# Shaping a minibinder for a DUF7344 protein

Our target is a DUF7344 domain-containing protein from the Halobacteriales, an order of salt-loving archaea. The site is mostly helical, with histidines and small hydrophobic residues flanked by charged side chains.

Here is the target: MSQTTSRTTDDGRTVIDLSADERHELLAAQRRRVALAVLAERAAPTELDDLARAVAAREGEDPPAEAVERLAVSLHHVHLPRMDELGVVDYDPSANRVDTVRALATA

And here is our 92-residue starting minibinder: MITIYRYKGVIAVIIMKEKKGIVDVEIILRLSSGEILRYHYYFILGENIYDLLFYRIMKNEEKKLDFVVELFRDYGVPVSKEELEVEVISNN

A model of the two together, with the target as the first chain:
């Protein structure tokens, strides 16, 4: 990974510097913003099921199981692959596990 | 199969193809700003529970509609499923 030699935060996360367009793309979706906040609070690795429940809990209600399943599906197919492509997470889709989360450099 | 979802200036297109247990789903989202977001996933059925769940959602019109509503909301489009205009091209 061409940026793996960059800075590391005090909590041990590697810092990644995204272009303005990449940052916009990453942060355009509410679910990705929430997922990043959840991942920043947890020690890696994070299982998809645990991430989905934690993101659902941020909505402040006791969501039905079907809603949590749909959230997990969208994380697995839509959000985590995009975050992985941008280099912000390492998502293992066969293991359904986020192995690494990186911190965004300040603008 | 191609399904188009519209709400005001926002369009989502879901293109689904299936051949011999291989599933290909493309989701194209055009925001009112004109920005186009493309998501493309390709998987073999039967190995990953979330792939199976996604397939089941995409094959069920009501569940697919719920998925699209949440996708619109993720991008700041506060829509209900009653407000979405739906067009199915390959099943007319």
């Amino acid at each position: 990974m061409s940026q793996t030699t960059s800075r590391t935060t005090d909590d041990g996360r590697t810092v990644i510097d995204l272009s303005a367009d990449e940052r916009h793309e990453l942060l355009a979706a509410q679910r990705r913003r929430v997922a990043l906040a959840v991942l920043a609070e947890r020690a890696a690795p994070t299982e998809l099921d645990d991430l989905a429940r934690a993101v659902a809990a941020r909505e402040g209600e006791d969501p039905p199981a079907e809603a949590v399943e749909r959230l997990a599906v969208s994380l697995h197919h839509v959000h985590l692959p995009r975050m992985d492509e941008l280099g912000v997470v390492d998502y293992d889709p066969s293991a359904n596990r986020v192995d690494t989360v990186r911190a965004l450099a300040t603008a | 199969m191609i399904t188009i979802y519209r709400y005001k200036g926002v369009i989502a297109v879901i293109i689904m193809k299936e051949k011999k247990g291989i599933v290909d789903v493309e989701i194209i989202l055009r925001l009112s700003s004109g920005e186009i977001l493309r998501y493309h996933y390709y998987f073999i059925l039967g190995e990953n529970i979330y792939d199976l769940l996604f397939y089941r959602i995409m094959k069920n019109e009501e569940k697919k509609l719920d998925f699209v509503v949440e996708l619109f909301r993720d991008y700041g489009v506060p829509v209900s499923k009653e407000e979405l205009e739906v067009e199915v091209i390959s099943n007319n």

Every structure and outcome here is a computed prediction, untested by experiment. Each round mutates the running best, initially the starting design, and is compared with it. Mutations always refer to the binder.

## Helix 1 and its neighbours

We begin with F54M/I57V in binder helix 1. Both original residues rest on target Val73, and the phenylalanine also meets target His77. On assessment, the variant is predicted to perform like the running best, which stays. Methionine keeps the ring's partners, while the shorter valine loses steady contact, suggesting some tolerance here.

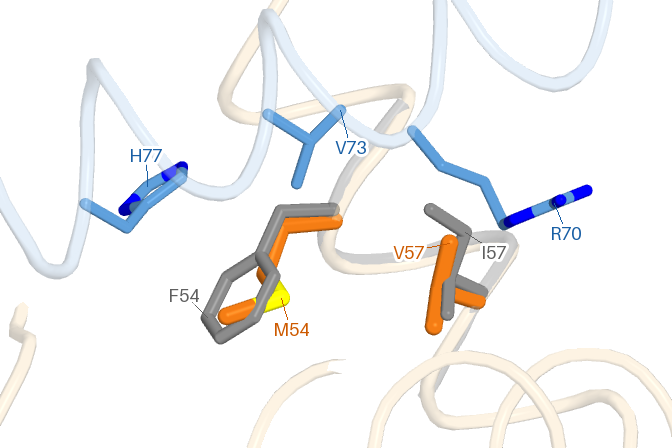
F54M/I57V, with old side chains in gray, new ones in orange, and target Arg70, Val73 and His77 in blue. Each close-up shows one of several predicted models, with close polar atoms joined by dashes; the text goes by what most predictions agree on, which may be fewer bonds.

Next, Y39F removes the hydroxyl from a strand 4 tyrosine lying against target Val78. Its modelled effect on target engagement is neutral. Phenylalanine still covers that valine, so the ring probably supplies what matters.

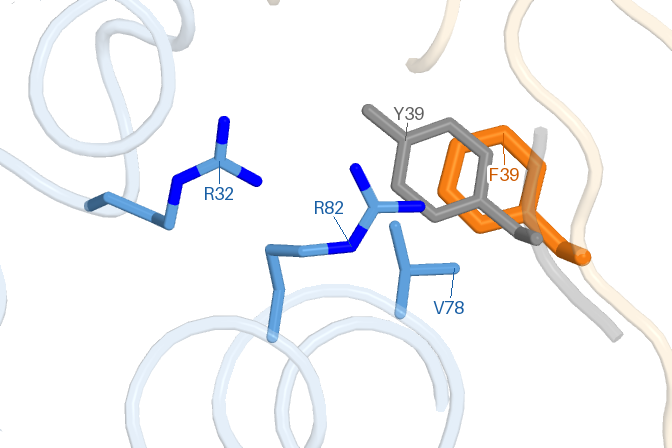
Y39F beside target Arg32, Val78 and Arg82.

Now N48M/D51P. Binder Asn48, in a loop, hydrogen-bonds to the target's Asn96 and Pro93 backbone, and binder Asp51 to target His76 and His77. So here's the deal: predicted binding is about the same. Methionine only grazes the target, proline sits against target His77, and binder Phe43 loses that histidine. New packing between binder Tyr50 and target Val73 may help offset the missing hydrogen bonds.

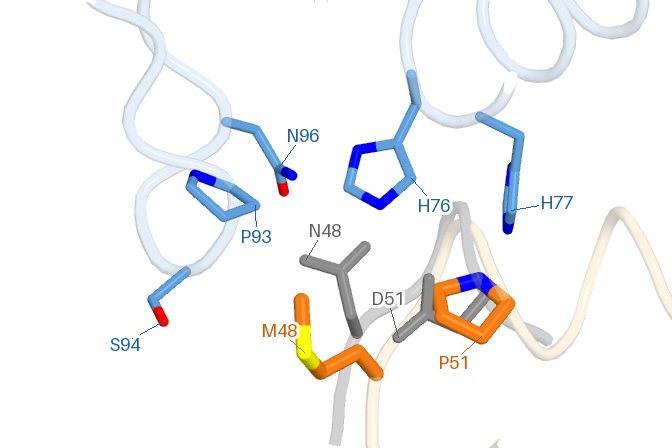
N48M/D51P with target His76, His77, Pro93 and Asn96.

D51Y puts a large ring in place of that histidine-binding aspartate. In this mutant, computed binding is diminished. Tyrosine leans on target His77 without the hydrogen bonds, and binder Phe43 again loses its contact. The proline variant tolerated similar losses, so bulk may be the added problem.

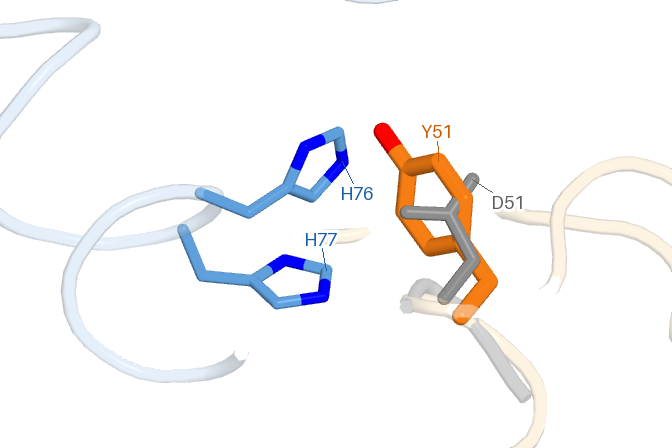
D51Y next to target His76 and His77.

Consider Y50L/Y75F. Binder Tyr50 nestles among target Leu48, Ala72, His76 and Asn96, while binder Tyr75 covers target Ala28 and Ala29 and hydrogen-bonds to target Arg32. Bearing these mutations, the binder is expected to bind with roughly unchanged strength. Leucine keeps the packing partners and adds target Val73, perhaps compensating as binder Phe75 merely brushes target Arg32 and binder Phe43 leaves target His77.

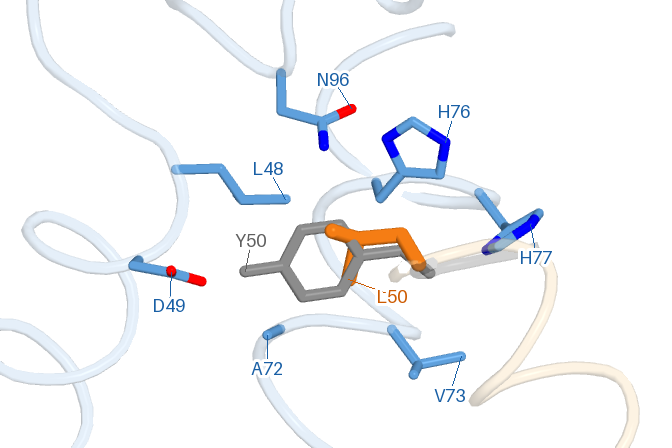
Y50L among target Leu48, Ala72, Val73, His76 and Asn96.

F54Y adds a hydroxyl to the ring lying on target Val73 and His77. The prediction is that this benefits binding, so it becomes the running best. Tyrosine has the same partners, and the contacts do not explain the gain.

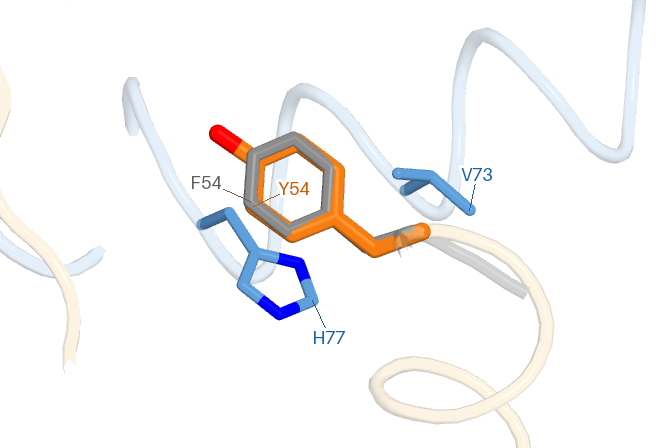
F54Y against target Val73 and His77.

## The acidic face of helix 2

With binder Tyr54 carried forward, we come to E70S/D74E. Binder Glu70 forms salt bridges with target Arg31 and Arg70. Binder Asp74 also pairs with target Arg31, and hydrogen-bonds to the target's His79 and Gln30 backbone. Once assessed, the variant is predicted to underperform the running best. Binder Glu74 retains those interactions, but serine gives up its predecessor's salt bridges, making lost charge the likelier cause.

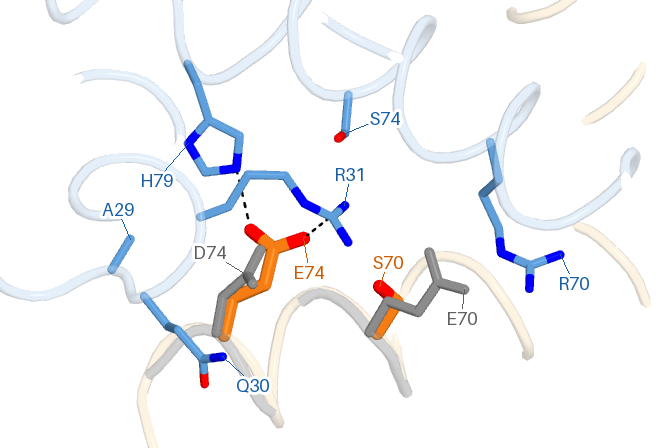
E70S/D74E with target Gln30, Arg31, Arg70 and His79.

## The loop and the start of helix 1

N48F/Y50S changes the asparagine bonded to target Pro93 and Asn96, along with the tyrosine packed against target Leu48, Ala72 and His76. The predicted effect on engagement is a large reduction. No reliable bound arrangement emerges. Serine may leave the tyrosine's space unfilled, but we cannot separate the mutations.

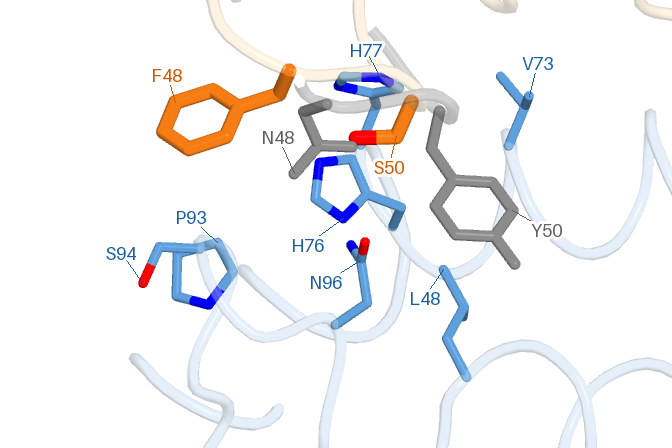
N48F/Y50S with target Leu48, His76, Pro93 and Asn96.

N48T/D74Y alters the same loop asparagine and, over in helix 2, the aspartate holding target Gln30, Arg31 and His79. Here's how it goes: modelled binding is far worse. The binder cannot be placed with confidence. Swapping a compact acid for a bulky neutral ring beside an arginine is plausibly costly, though threonine may contribute.

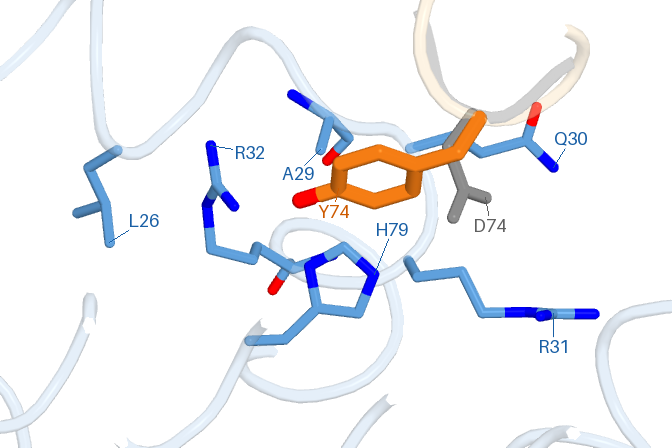
D74Y, laid onto the earlier design's pose, near target Gln30, Arg31 and His79.

D51R reverses the charge of the aspartate bonded to target His76 and His77. This mutant's predicted binding is diminished. Arginine hardly reaches target His77, and a long positive side chain seems a poor substitute for a short hydrogen-bond acceptor.

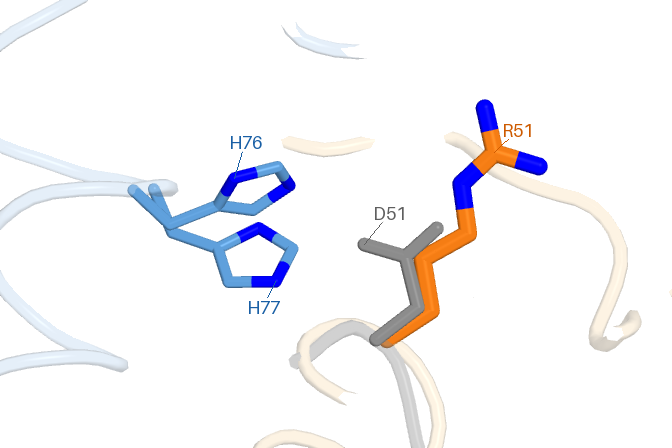
D51R beside target His76 and His77.

N48S/D51N revisits the binder residues bonded to target Pro93 and Asn96 and to the histidines. With these mutations, the binder is expected to bind less strongly. Serine makes only glancing contact, and asparagine bonds to target His77 but not His76. The thinner polar network may be responsible, although binder Tyr50 gains a backbone hydrogen bond and N48M/D51P managed without that network.

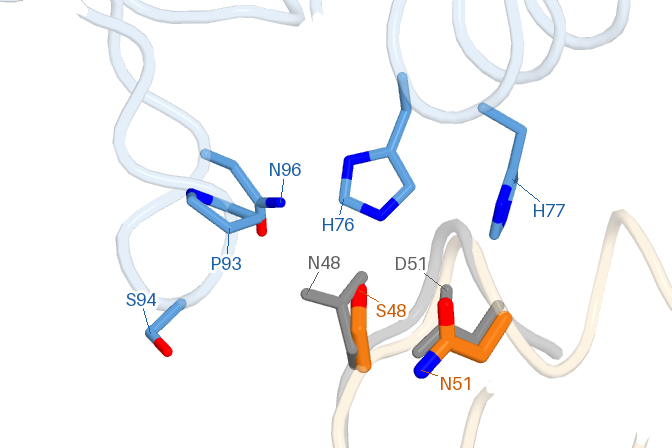
N48S/D51N with target His76, His77, Pro93 and Asn96.

## Strand 4 and the two helices

E35T shortens a strand 4 glutamate that hydrogen-bonds to target His24. Relative to the running best, it is predicted to be neutral. Threonine makes no lasting contact, so that bond appears dispensable.

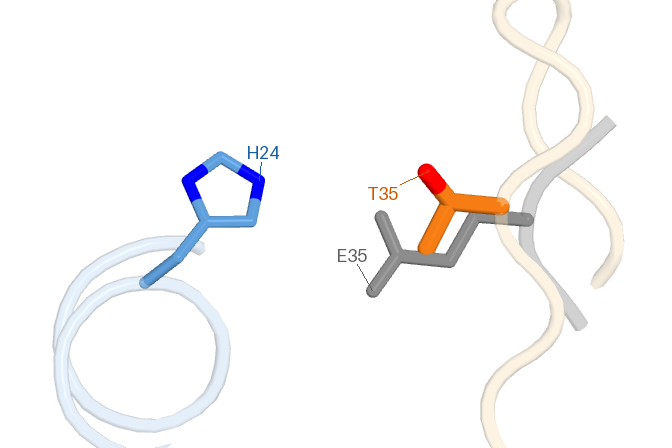
E35T near target His24.

Y50R puts a charge where tyrosine meets target Leu48, Ala72, His76 and Asn96. In the computed assessment, it underperforms the running best. Arginine gains a salt bridge to target Asp49 but stops packing against target Ala72 and Asn96. Binder Asn48 and Asp51 also lose their bonds to target Pro93 and His76, respectively. The charge pair apparently cannot repay that disruption.

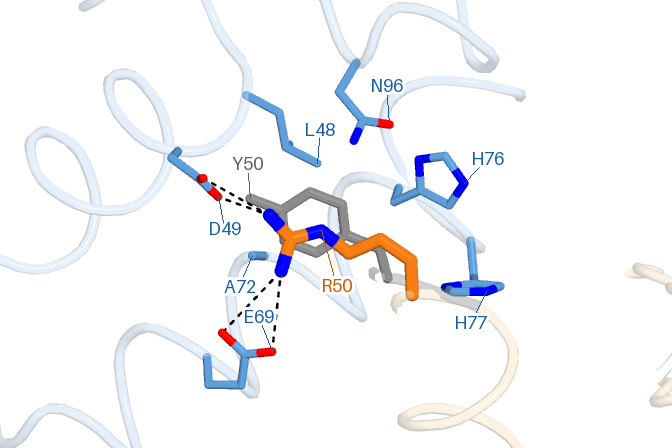
Y50R among target Leu48, Asp49, Ala72, His76 and Asn96.

K63R changes a helix 2 lysine that just skims target Glu66. Modelled engagement is comparable to the running best. Arginine forms a salt bridge with target Glu69, perhaps worth little because water competes for both charges.

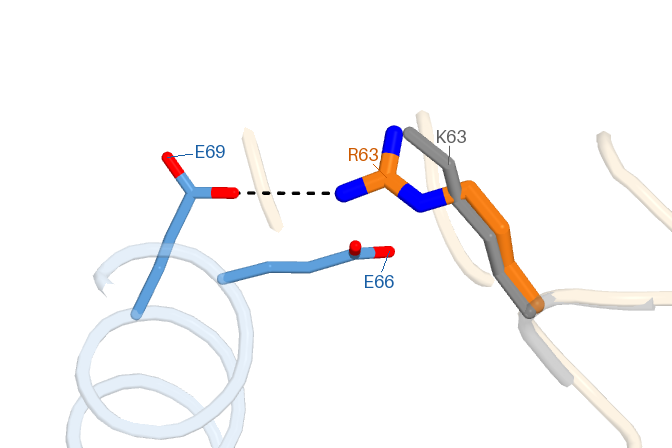
K63R near target Glu66 and Glu69.

In Y41W/E70D, the strand 4 tyrosine starts out against target His77 and Pro81, and the glutamate pairs with target Arg31 and Arg70. So here's the deal: predicted binding is better, and both mutations join the running best. Tryptophan keeps the packing and adds a hydrogen bond to the backbone of target His77. Aspartate keeps the salt bridges and adds packing against target Arg31. Either could account for the gain.

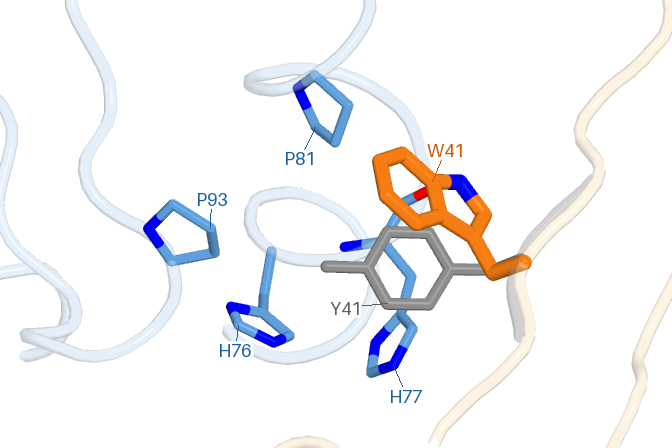
Y41W with target His76, His77, Pro81 and Pro93.

L53K replaces a helix 1 leucine resting on target Glu69 and Val73. For this mutant, computed binding is preserved, and the running best stays. Lysine trades the valine contact for a salt bridge to target Glu69, while binder Tyr50 gains a hydrogen bond to target Asp49. The exchange seems roughly even.

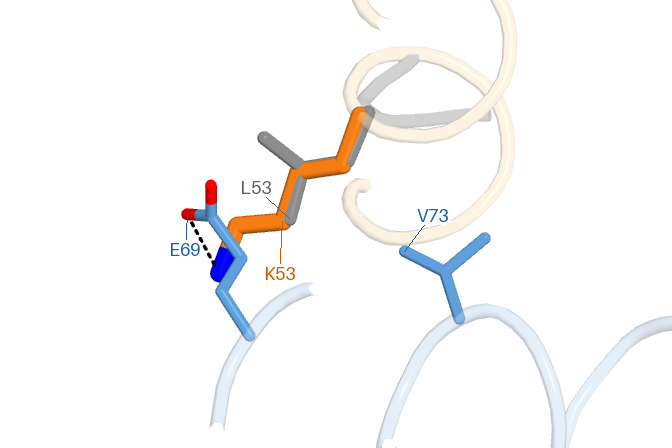
L53K beside target Glu69 and Val73.

D70W swaps out the aspartate paired with target Arg31 and Arg70. Bearing this mutation, the binder is predicted to bind less strongly. Tryptophan spreads across those arginines and target Leu71 and Ser74, but makes no salt bridges. Charge appears to matter more here than coverage.

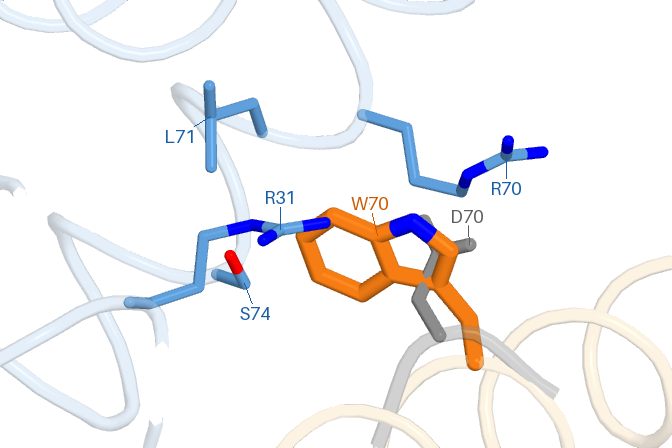
D70W with target Arg31, Arg70, Leu71 and Ser74.

Now W41R/R73A. The tryptophan lies on target His77 and Pro81 and bonds to the histidine's backbone, while binder Arg73 only brushes target Gln30. The pair is predicted to be beneficial and becomes the running best. Binder Arg41 keeps the packing and hydrogen-bonds to target His77, and the alanine remains marginal. Elsewhere, binder Lys63 pairs with target Glu66, though binder Asp74 approaches the like-charged target Glu59. Removing a positive charge near the target's arginines might help, but neither mutation is isolated.

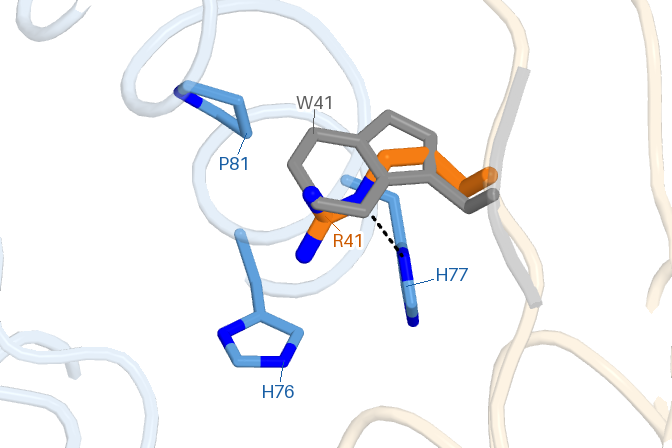
W41R against target His76, His77 and Pro81.

D66E/D70Q lengthens the binder aspartate resting on target Arg70 and neutralizes the one paired with target Arg31 and Arg70. On assessment, it is predicted to underperform the running best. The new glutamate scarcely meets target Arg70, glutamine merely packs against target Arg31, and binder Lys63 loses its salt bridge. Lost charge pairing is again a plausible reason.

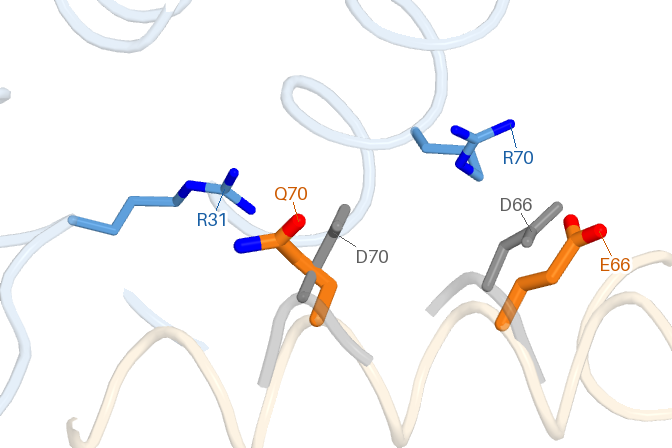
D66E/D70Q beside target Arg31 and Arg70.

## The whole interface

The overall best carries Y41R/F54Y/E70D/R73A relative to the start, and its predicted binding is far better.

Here is its sequence: MITIYRYKGVIAVIIMKEKKGIVDVEIILRLSSGEILRYHRYFILGENIYDLLYYRIMKNEEKKLDFVVDLFADYGVPVSKEELEVEVISNN

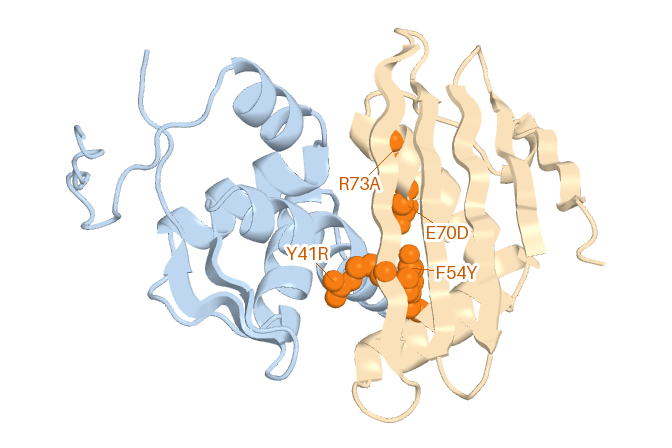
The final complex, with the target pale blue, the binder pale orange, and side chains that differ from the start as orange spheres.

So what does this target want? Around target Val73, His76, His77 and Pro81, the predictions favor packing combined with hydrogen bonding. On the binder, that means tyrosine at 54, a sizeable hydrophobic side chain at 50, and a residue at 41 that both packs and donates a hydrogen bond, although tryptophan and arginine each arrive with another mutation. Binder Asn48 and Asp51 supply a polar network, for which methionine and proline together are a comparable alternative.

Facing target Arg31 and Arg70, the predictions favor acids at binder positions 70 and, less certainly, 74. Binder positions 35, 39, 53, 57, 63 and 75 tolerate the mutations tried, and new salt bridges from 53 or 63 bring no clear predicted gain.

The predictions argue against tyrosine or arginine at binder position 51, arginine at 50, and losing the negative charge at 70. Serine at 50 and tyrosine at 74 also warrant caution, since each, alongside a mutation at 48, accompanies a large predicted loss of binding.